User: What is the target, and where is its site?

Reply: It is CopZ, a copper chaperone from Actinomycetes. The site spans arginine-bearing helices and their neighboring loops.

User: Here are the sequences, each chain numbered sequentially rather than by an antibody scheme.

Target: MAEKVTLKVLGMDCTGCEQRLGTALRRLEGVSEATADHVTGDLTLRYDPAITTRAALIERVQTAGYEVGGGSGK

Starting antibody Fv: VH: EVQLVQSGAEVKKPGSSVKVSCKASGYTFTGGYMHWVRQAPGQGLEWIGEIDIVYGDAKYNQKFKDRATLTVDKSTSTAYMELSSLRSEDTAVYYCARMNLLREGVVLDVWGQGTLVTVSS VL: DIQMTQSPSSVSASVGDRVTITCKASQSVGYAVAWYQQKPGKSPKLLIYKVGFLASGVPSRFSDSGSGTDFTLTISSLQPEDFATYFCQQYWGISQTFGGGTKVEIK

Predicted structure:
């Protein structure tokens, strides 16, 4: 069953940032949707929890050069 | 300290290829993007492309799309830029530059020392 | 591609002068502009990004302003080490473009 999560991403200040992050997350196995919005800082993901985890999603954001924030950084 | 160390200067003939290396040290080469930028003598800066370190996926300036190839070797923390079908106007200093997170932006914060490529007949 | 038109191409100035350099983008780039300093024989060095964010170790005499299409770098009181070439860069899209550069020379 696919799950949906929205992560708050810091350092996303351009449309190129949206495209890099979206592409990076969509390449991750188990991710079916990844949409970034530089105005809100939101990264909205749909993923299969049998294949990947929220922690792996956050790690991929970090390895793309962005920081996950929004007060809950877990 | 974070450093990008590039391979040495090269002299090439027209029609040949060059491959410039960029070895990263002082940080973990497991993510982010590496950019390549060139500067012809007395001229400004021209972006060649970027490569995603995790997947090795590259995007190119349209001008170089058919001649440039960006690659990475994570086991040696080294990025590479290859430019084929060289012409005299490709004579330039070639830079690698790290795109990294700064507190509130993502910009080119660390640059290699540059590699002079001279293309002459 | 987003074009960055930088002016002037050179400026002659004395130590203590105020120097102003401008860049104009061919379309809105929000605040996604960075400025670099380059000395002869050296690689570019990041000065400022995202309008107002100084890179580590950059003196406060460097500032910038603007949004959208019109951007300005200011050196409030030129020092001997500031004689260099300066470039603006847009990082709005995937494709990066730089201004043509401004050489700041001793008068």
């Amino acid at each position: 069953m696919a799950e949906k999560v929205t992560l708050k991403v810091l350092g996303m200040d351009c449309t190129g940032c949206e495209q890099r992050l979206g592409t990076a997350l969509r390449r991750l196995e188990g991710v079916s949707e990844a949409t970034a919005d530089h105005v809100t800082g939101d990264l909205t993901l749909r993923y299969d929890p049998a294949i990947t985890t929220r922690a792996a999603l956050i790690e991929r954001v970090q390895t793309a050069g962005y920081e996950v924030g929004g007060g809950s950084g877990k | 300290e974070v450093q990008l160390v590039q391979s040495g200067a090269e002299v090439k003939k027209p029609g040949s290829s060059v491959k410039v290396s960029c070895k990263a040290s002082g940080y973990t080469f497991t993510g982010g993007y590496m950019h390549w930028v060139r500067q012809a003598p007395g001229q400004g800066l021209e972006w060649i492309g970027e490569i995603d370190i995790v997947y090795g996926d590259a995007k190119y300036n349209q001008k170089f799309k058919d001649r440039a190839t960006l690659t990475v070797d994570k086991s040696t923390s080294t990025a590479y830029m290859e430019l084929s079908s060289l012409r005299s106007e490709d004579t330039a200093v070639y830079y690698c530059a790290r795109m990294n997170l700064l507190r509130e932006g993502v910009v080119l914060d660390v640059w290699g020392q540059g590699t002079l490529v001279t293309v002459s007949s | 591609d987003i074009q960055m038109t930088q002016s002037p191409s050179s400026v002659s100035a004395s130590v203590g002068d105020r120097v102003t350099i401008t860049c104009k983008a061919s379309q809105s780039v929000g605040y996604a502009v960075a400025w670099y300093q380059q000395k002869p024989g050296k690689s570019p060095k990041l000065l400022i990004y995202k309008v107002g964010f100084l890179a580590s170790g950059v003196p406060s005499r460097f500032s910038d302003s603007g949004s959208g299409t019109d951007f300005t770098l200011t050196i409030s009181s030129l020092q001997p080490e500031d004689f260099a070439t300066y470039f603006c860069q847009q990082y709005w899209g995937i494709s990066q473009t730089f201004g043509g550069g401004t050489k700041v020379e001793i008068k």

How do they meet?

Reply: All structures and changes in binding here come from computation, not measurement. Heavy-chain Glu50, Asp52 and Asp57 form salt bridges with target Arg20, Arg60 and Arg27, respectively. Light-chain Trp92 and Ile94 sit around the helix beginning at target Thr15.

User: What does heavy-chain p.Leu101Asn + light-chain p.Ile94Pro do?

Reply: It is predicted to be harmless but no improvement, so the start remains the incumbent, the best design so far. Heavy-chain Asn101 trades contact with target Tyr66 for a hydrogen bond to the Gly65 backbone, while light-chain Pro94 keeps target Gly16 and Gln19 but loses Arg20. Gain and losses may cancel.

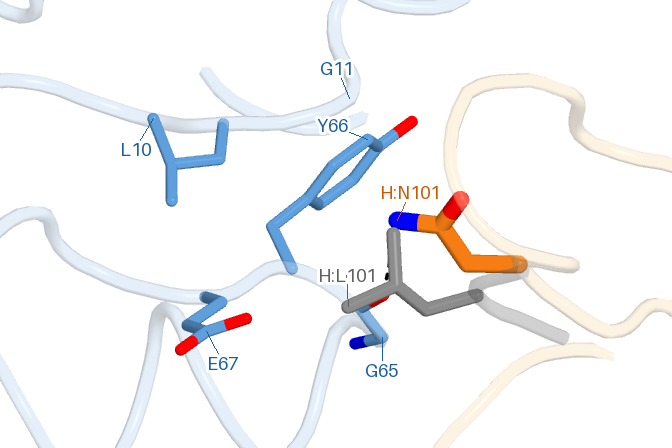
Heavy-chain p.Leu101Asn, old side chain gray and new orange, with target residues including Gly65 and Tyr66 in blue. Throughout, dashed lines are the polar contacts of just the one model drawn; the text counts only contacts that most of the models share.

User: And heavy-chain p.Asp57Glu + light-chain p.Ile94Asp?

Reply: This design comes out far behind in the prediction. Heavy-chain Glu57 preserves the bridge to target Arg27, but light-chain Asp94 loses target Gly16 and Arg20, retaining only Gln19. A short, charged side chain probably replaces isoleucine's nonpolar surface poorly, though either substitution could contribute.

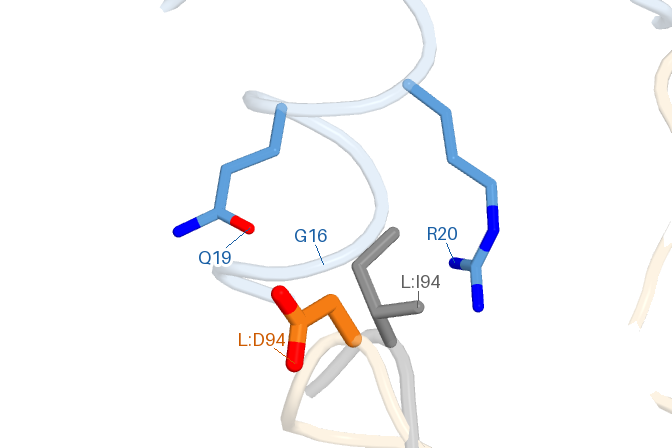
Light-chain p.Ile94Asp with target Gly16, Gln19 and Arg20.

User: What about heavy-chain p.Val54Glu + light-chain p.Trp92His?

Reply: The pair is predicted to destabilize the complex. Heavy-chain Val54 rests against target Arg60, whereas glutamate finds no lasting partner. Light-chain His92 keeps the backbone hydrogen bonds, but its smaller ring loses target Cys14 and His38. Elsewhere, heavy-chain Gly32 and Tyr33 lose their hydrogen bonds to the target.

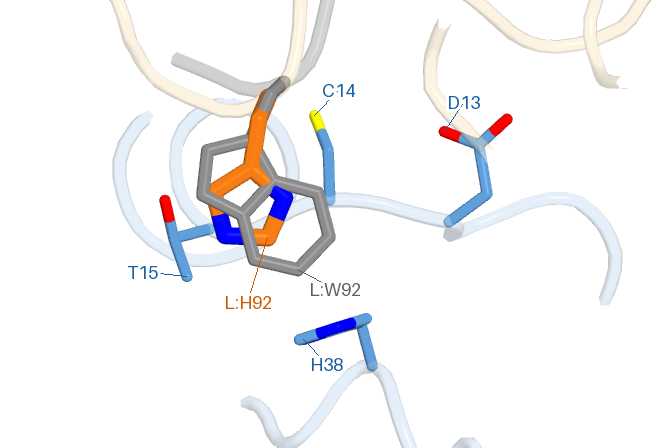
Light-chain p.Trp92His with target Cys14, Thr15 and His38.

User: How does heavy-chain p.Asp57Gln + p.Gly105Ser fare?

Reply: It is predicted to be very harmful. Neutral glutamine cannot keep the salt bridge to target Arg27, and serine adds bulk where glycine grazes target Gly11 and Asp13. Both explanations are tentative, because no reliable arrangement of the complex emerges.

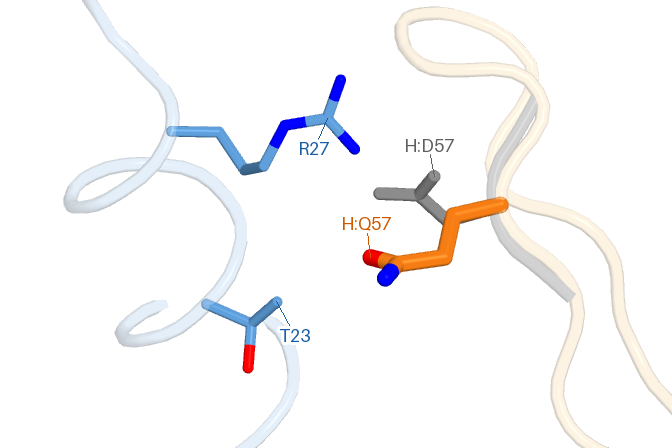
Heavy-chain p.Asp57Gln overlaid on the incumbent's pose, with target Thr23 and Arg27.

User: And heavy-chain p.Leu101Thr + light-chain p.Lys50Tyr?

Reply: The prediction puts it far behind, with its placement uncertain. In the incumbent, the leucine lies against target Gly65 and Tyr66, and the lysine against target Asp13. Removing a positive charge beside that aspartate may be part of the cost.

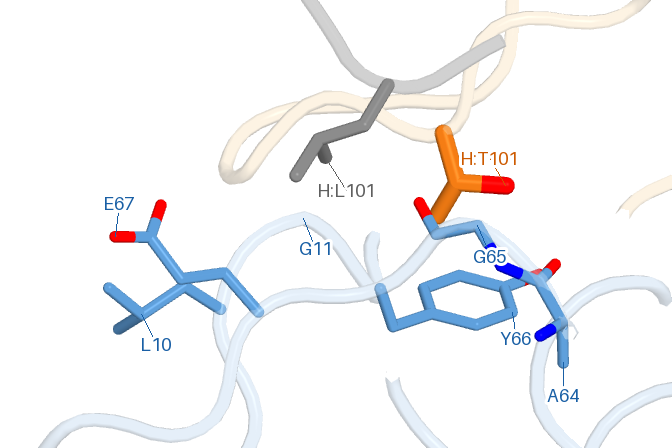
Heavy-chain p.Leu101Thr overlaid on the incumbent's pose, with target Gly65 and Tyr66.

User: What happens with heavy-chain p.Gly32His + light-chain p.Trp92Thr?

Reply: Strong destabilization is predicted, and the new contacts cannot be read reliably. Histidine may crowd the spot where glycine's backbone bonds to that of target Thr63. Threonine is probably too small to cover target Cys14, Thr15 and His38 as tryptophan does.

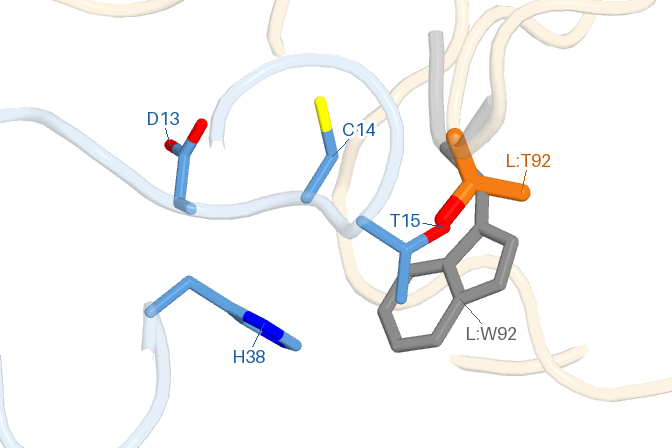
Light-chain p.Trp92Thr with target Cys14, Thr15 and His38.

User: What about light-chain p.Tyr91Asp + p.Gln96Ser?

Reply: Together they are predicted to be very harmful. Aspartate bridges to target Arg20, replacing tyrosine's faint contact with target Asp13 and Cys14, while serine loses glutamine's light touch on that arginine. Heavy-chain Tyr55 also leaves target Ala24, and light-chain Ile94 leaves target Gly16. The new bridge apparently cannot compensate for a disturbed fit.

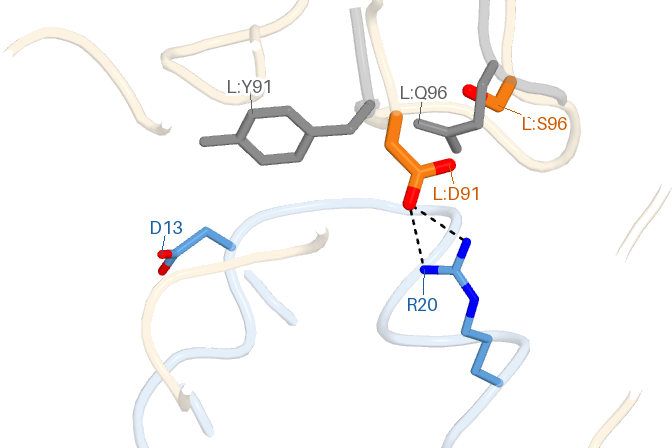
Light-chain p.Tyr91Asp + p.Gln96Ser with target Asp13 and Arg20.

User: And heavy-chain p.Asn100Ile + light-chain p.Gly93Thr?

Reply: This design comes out ahead in the prediction and becomes the incumbent. Heavy-chain position 100 has no lasting target contact before or after. Threonine, like glycine, skims target Thr15 and Gly16, though no longer Arg20, and heavy-chain Tyr33 loses its hydrogen bond to that arginine's backbone. These contacts do not explain the gain.

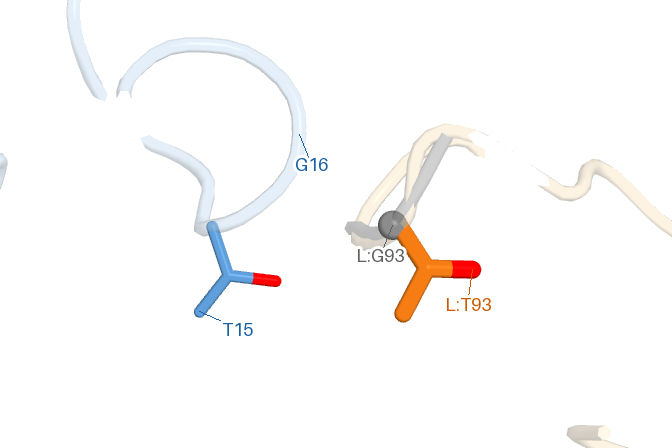
Light-chain p.Gly93Thr with target Thr15 and Gly16.

User: On that background, what does heavy-chain p.Asp52Glu + p.Glu104Arg do?

Reply: The prediction is about level, so neither substitution is kept. The longer acid still bridges to target Arg60. Heavy-chain position 104 only brushes target Asp13 with either charge, and a new contact between heavy-chain Val106 and target Cys17 brings no evident benefit.

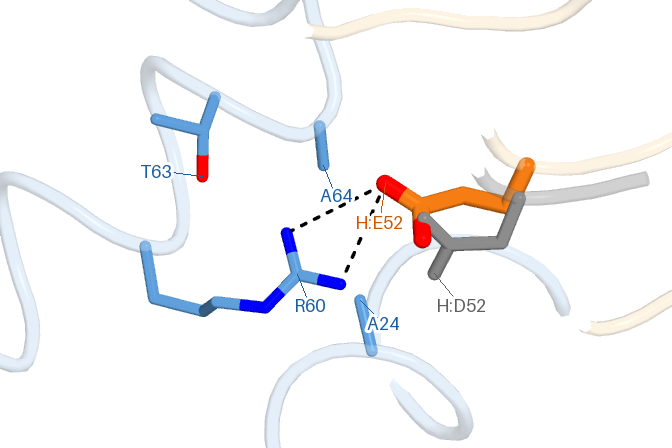
Heavy-chain p.Asp52Glu with target Arg60, Thr63 and Ala64.

User: And heavy-chain p.Asp57Glu + p.Glu104Thr?

Reply: It is predicted to be harmful. The contacts leave the reason unclear: the bridge to target Arg27 survives, threonine also brushes target Asp13, and heavy-chain Tyr55 gains a hydrogen bond to the target Ala24 backbone. Heavy-chain Glu57 again accompanies a setback, hinting that length matters there.

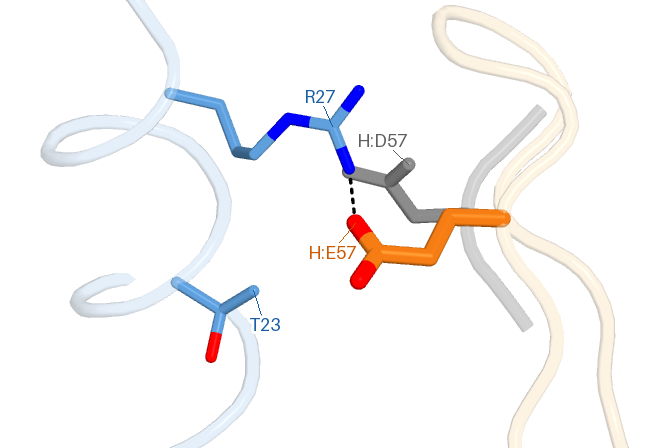
Heavy-chain p.Asp57Glu with target Thr23 and Arg27.

User: How about heavy-chain p.Glu104Arg + p.Asp109Ala + light-chain p.Tyr31Lys?

Reply: The combination is predicted to stabilize the complex, and all three join the incumbent. Arginine, like glutamate, only grazes target Asp13, and the other positions still lack a lasting target partner. Heavy-chain Tyr33 regains its bond to target Arg20, while heavy-chain Leu101 loses target Gly65. Less negative charge near target Asp13 might help, but the same arginine appears in a level design, so it cannot take the credit alone.

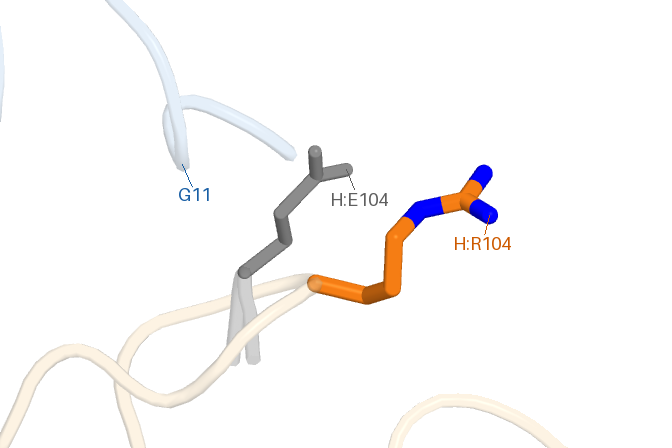
Heavy-chain p.Glu104Arg with target Gly11.

User: What does heavy-chain p.Glu50Arg + p.Asp52Gln + p.Asp57Glu do?

Reply: It falls far behind in the prediction, without a dependable structure. The original acids pair with target Arg20, Arg60 and Arg27. Reversing the first charge probably causes repulsion, and neutralizing the second removes an attraction, while the third is only moved outward.

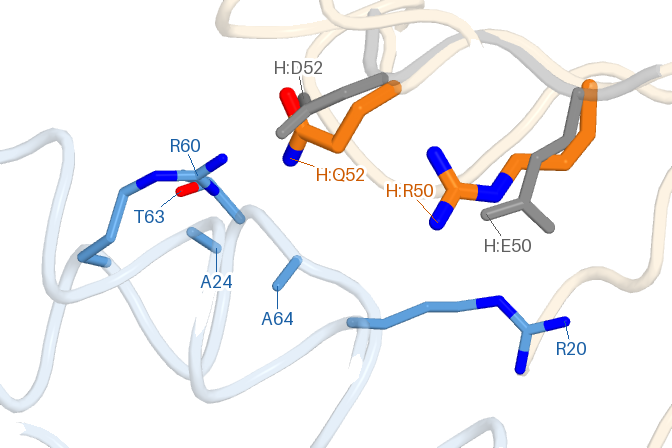
Heavy-chain p.Glu50Arg + p.Asp52Gln overlaid on the incumbent's pose, with target Arg20 and Arg60.

User: And heavy-chain p.Met99Glu + light-chain p.Ile94Gln?

Reply: This is predicted to destabilize the complex greatly. Glutamate replaces methionine's packing against target Arg20 with a salt bridge, but heavy-chain Tyr33 loses its hydrogen bond there and heavy-chain Glu50 its packing. Glutamine gives up target Gly16 and Gln19, and heavy-chain Val106 leaves target Tyr66. A close fit may matter more here than added charge.

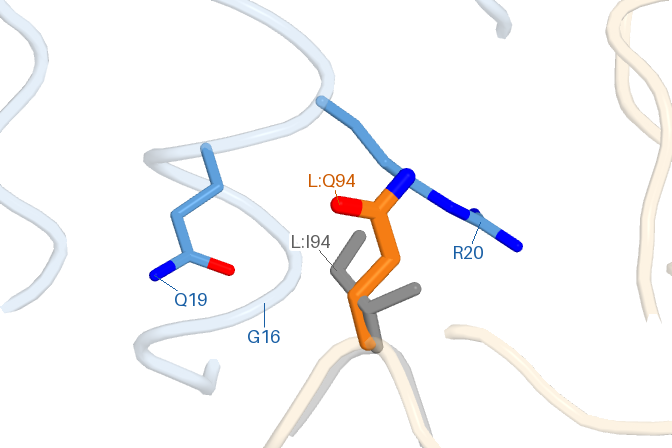
Light-chain p.Ile94Gln with target Gly16, Gln19 and Arg20.

User: What about heavy-chain p.Thr30Ala + p.Glu50Ser + p.Val54Gln?

Reply: It is predicted to be very harmful, and how it docks is unresolved. Serine cannot supply the salt bridge to target Arg20, a plausible cause. Changing the valine against target Arg60, or the threonine skimming target Thr63, may add to the cost.

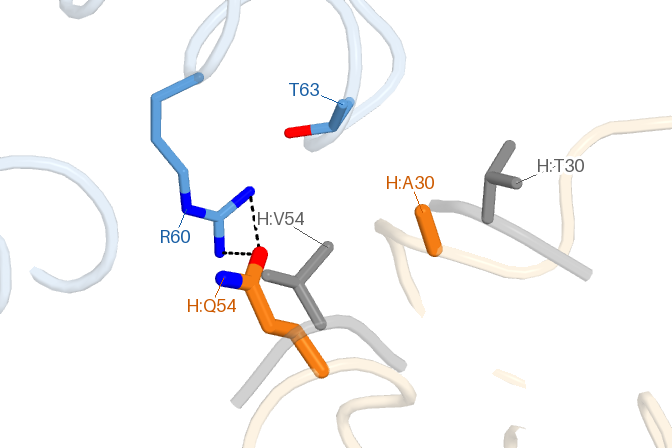
Heavy-chain p.Thr30Ala + p.Val54Gln with target Arg60 and Thr63.

User: How does heavy-chain p.Met99Gln + light-chain p.Ala32Gly fare?

Reply: It comes out behind in the prediction. Glutamine keeps methionine's contact with target Arg20 and adds a hydrogen bond, while glycine loses alanine's slight contact with target Cys14. Burying a polar amide or loosening the light-chain loop could outweigh that bond.

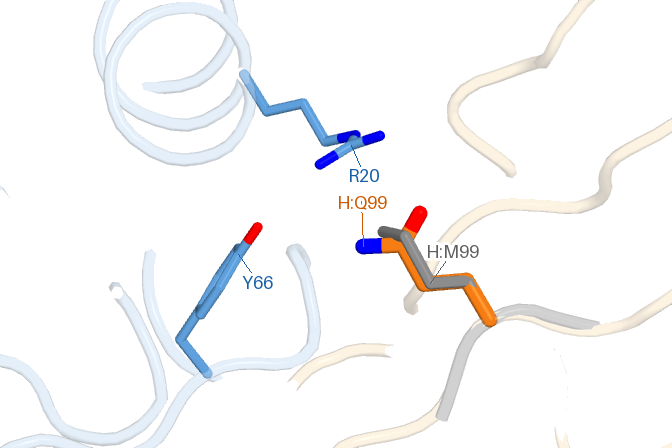
Heavy-chain p.Met99Gln with target Arg20 and Tyr66.

User: And heavy-chain p.Asp52Glu + p.Leu108Ile?

Reply: The pair is predicted to be helpful and is carried forward. Glutamate maintains the bridge to target Arg60, and neither leucine nor isoleucine steadily meets the target. Heavy-chain Val106 gains target Gly11, while heavy-chain Tyr33 loses target Ala64 and its hydrogen bond to Arg20. A shift in the third heavy-chain binding loop might be responsible, but neither substitution is tested alone.

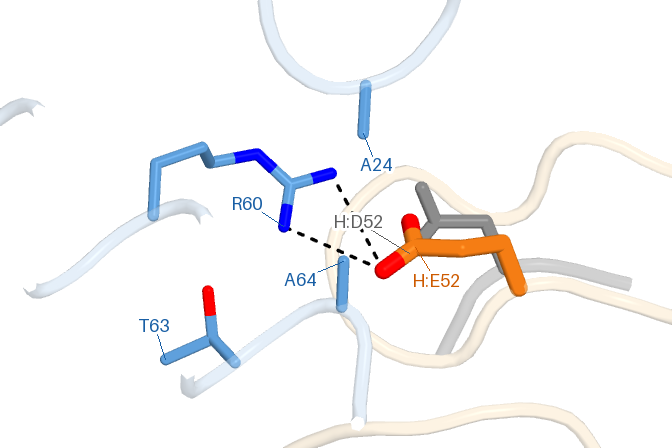
Heavy-chain p.Asp52Glu with target Ala24, Arg60 and Thr63.

User: Which design is best overall?

Reply: The one carrying heavy-chain p.Asp52Glu + p.Asn100Ile + p.Glu104Arg + p.Leu108Ile + p.Asp109Ala and light-chain p.Tyr31Lys + p.Gly93Thr. It comes out far ahead of the start in the prediction, with a confidently modelled interface.

Its sequence: VH: EVQLVQSGAEVKKPGSSVKVSCKASGYTFTGGYMHWVRQAPGQGLEWIGEIEIVYGDAKYNQKFKDRATLTVDKSTSTAYMELSSLRSEDTAVYYCARMILLRRGVVIAVWGQGTLVTVSS VL: DIQMTQSPSSVSASVGDRVTITCKASQSVGKAVAWYQQKPGKSPKLLIYKVGFLASGVPSRFSDSGSGTDFTLTISSLQPEDFATYFCQQYWTISQTFGGGTKVEIK

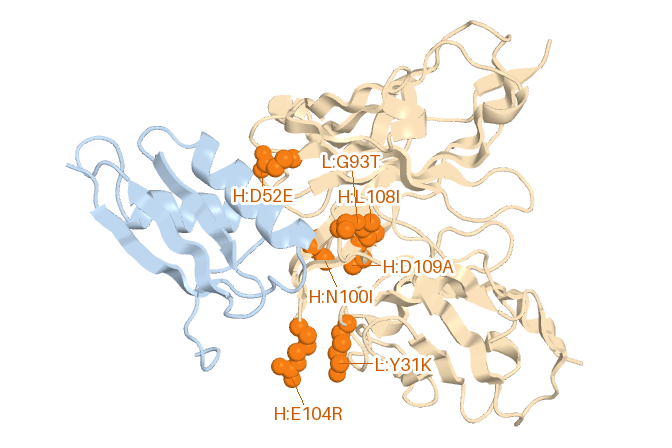
The whole final complex, target pale blue and binder pale orange, with side chains differing from the start as orange spheres.

User: What does this target want from a binder?

Reply: The predictions favor acids facing its arginines: heavy-chain Glu50 for target Arg20, either acid at heavy-chain position 52 for target Arg60, and the short heavy-chain Asp57 for target Arg27. Light-chain Lys50 supplies the opposite charge for target Asp13.

Around these, they favor aromatic and nonpolar surfaces. Light-chain Trp92 covers target Cys14, Thr15 and His38, and light-chain Ile94 covers target Gly16, Gln19 and Arg20. Heavy-chain Tyr33, Val54, Tyr55, Met99 and Val106 complete the packing, with the small heavy-chain Gly32 bonding to the target Thr63 backbone.

Because substitutions come in groups, individual preferences are inferences. Still, the predicted gains preserve this core chemistry and mostly alter its surroundings, especially the third heavy-chain loop. The predictions argue against removing the bridging acids, shrinking light-chain Trp92, or making light-chain Ile94 or heavy-chain Met99 polar, even for a new hydrogen bond or salt bridge.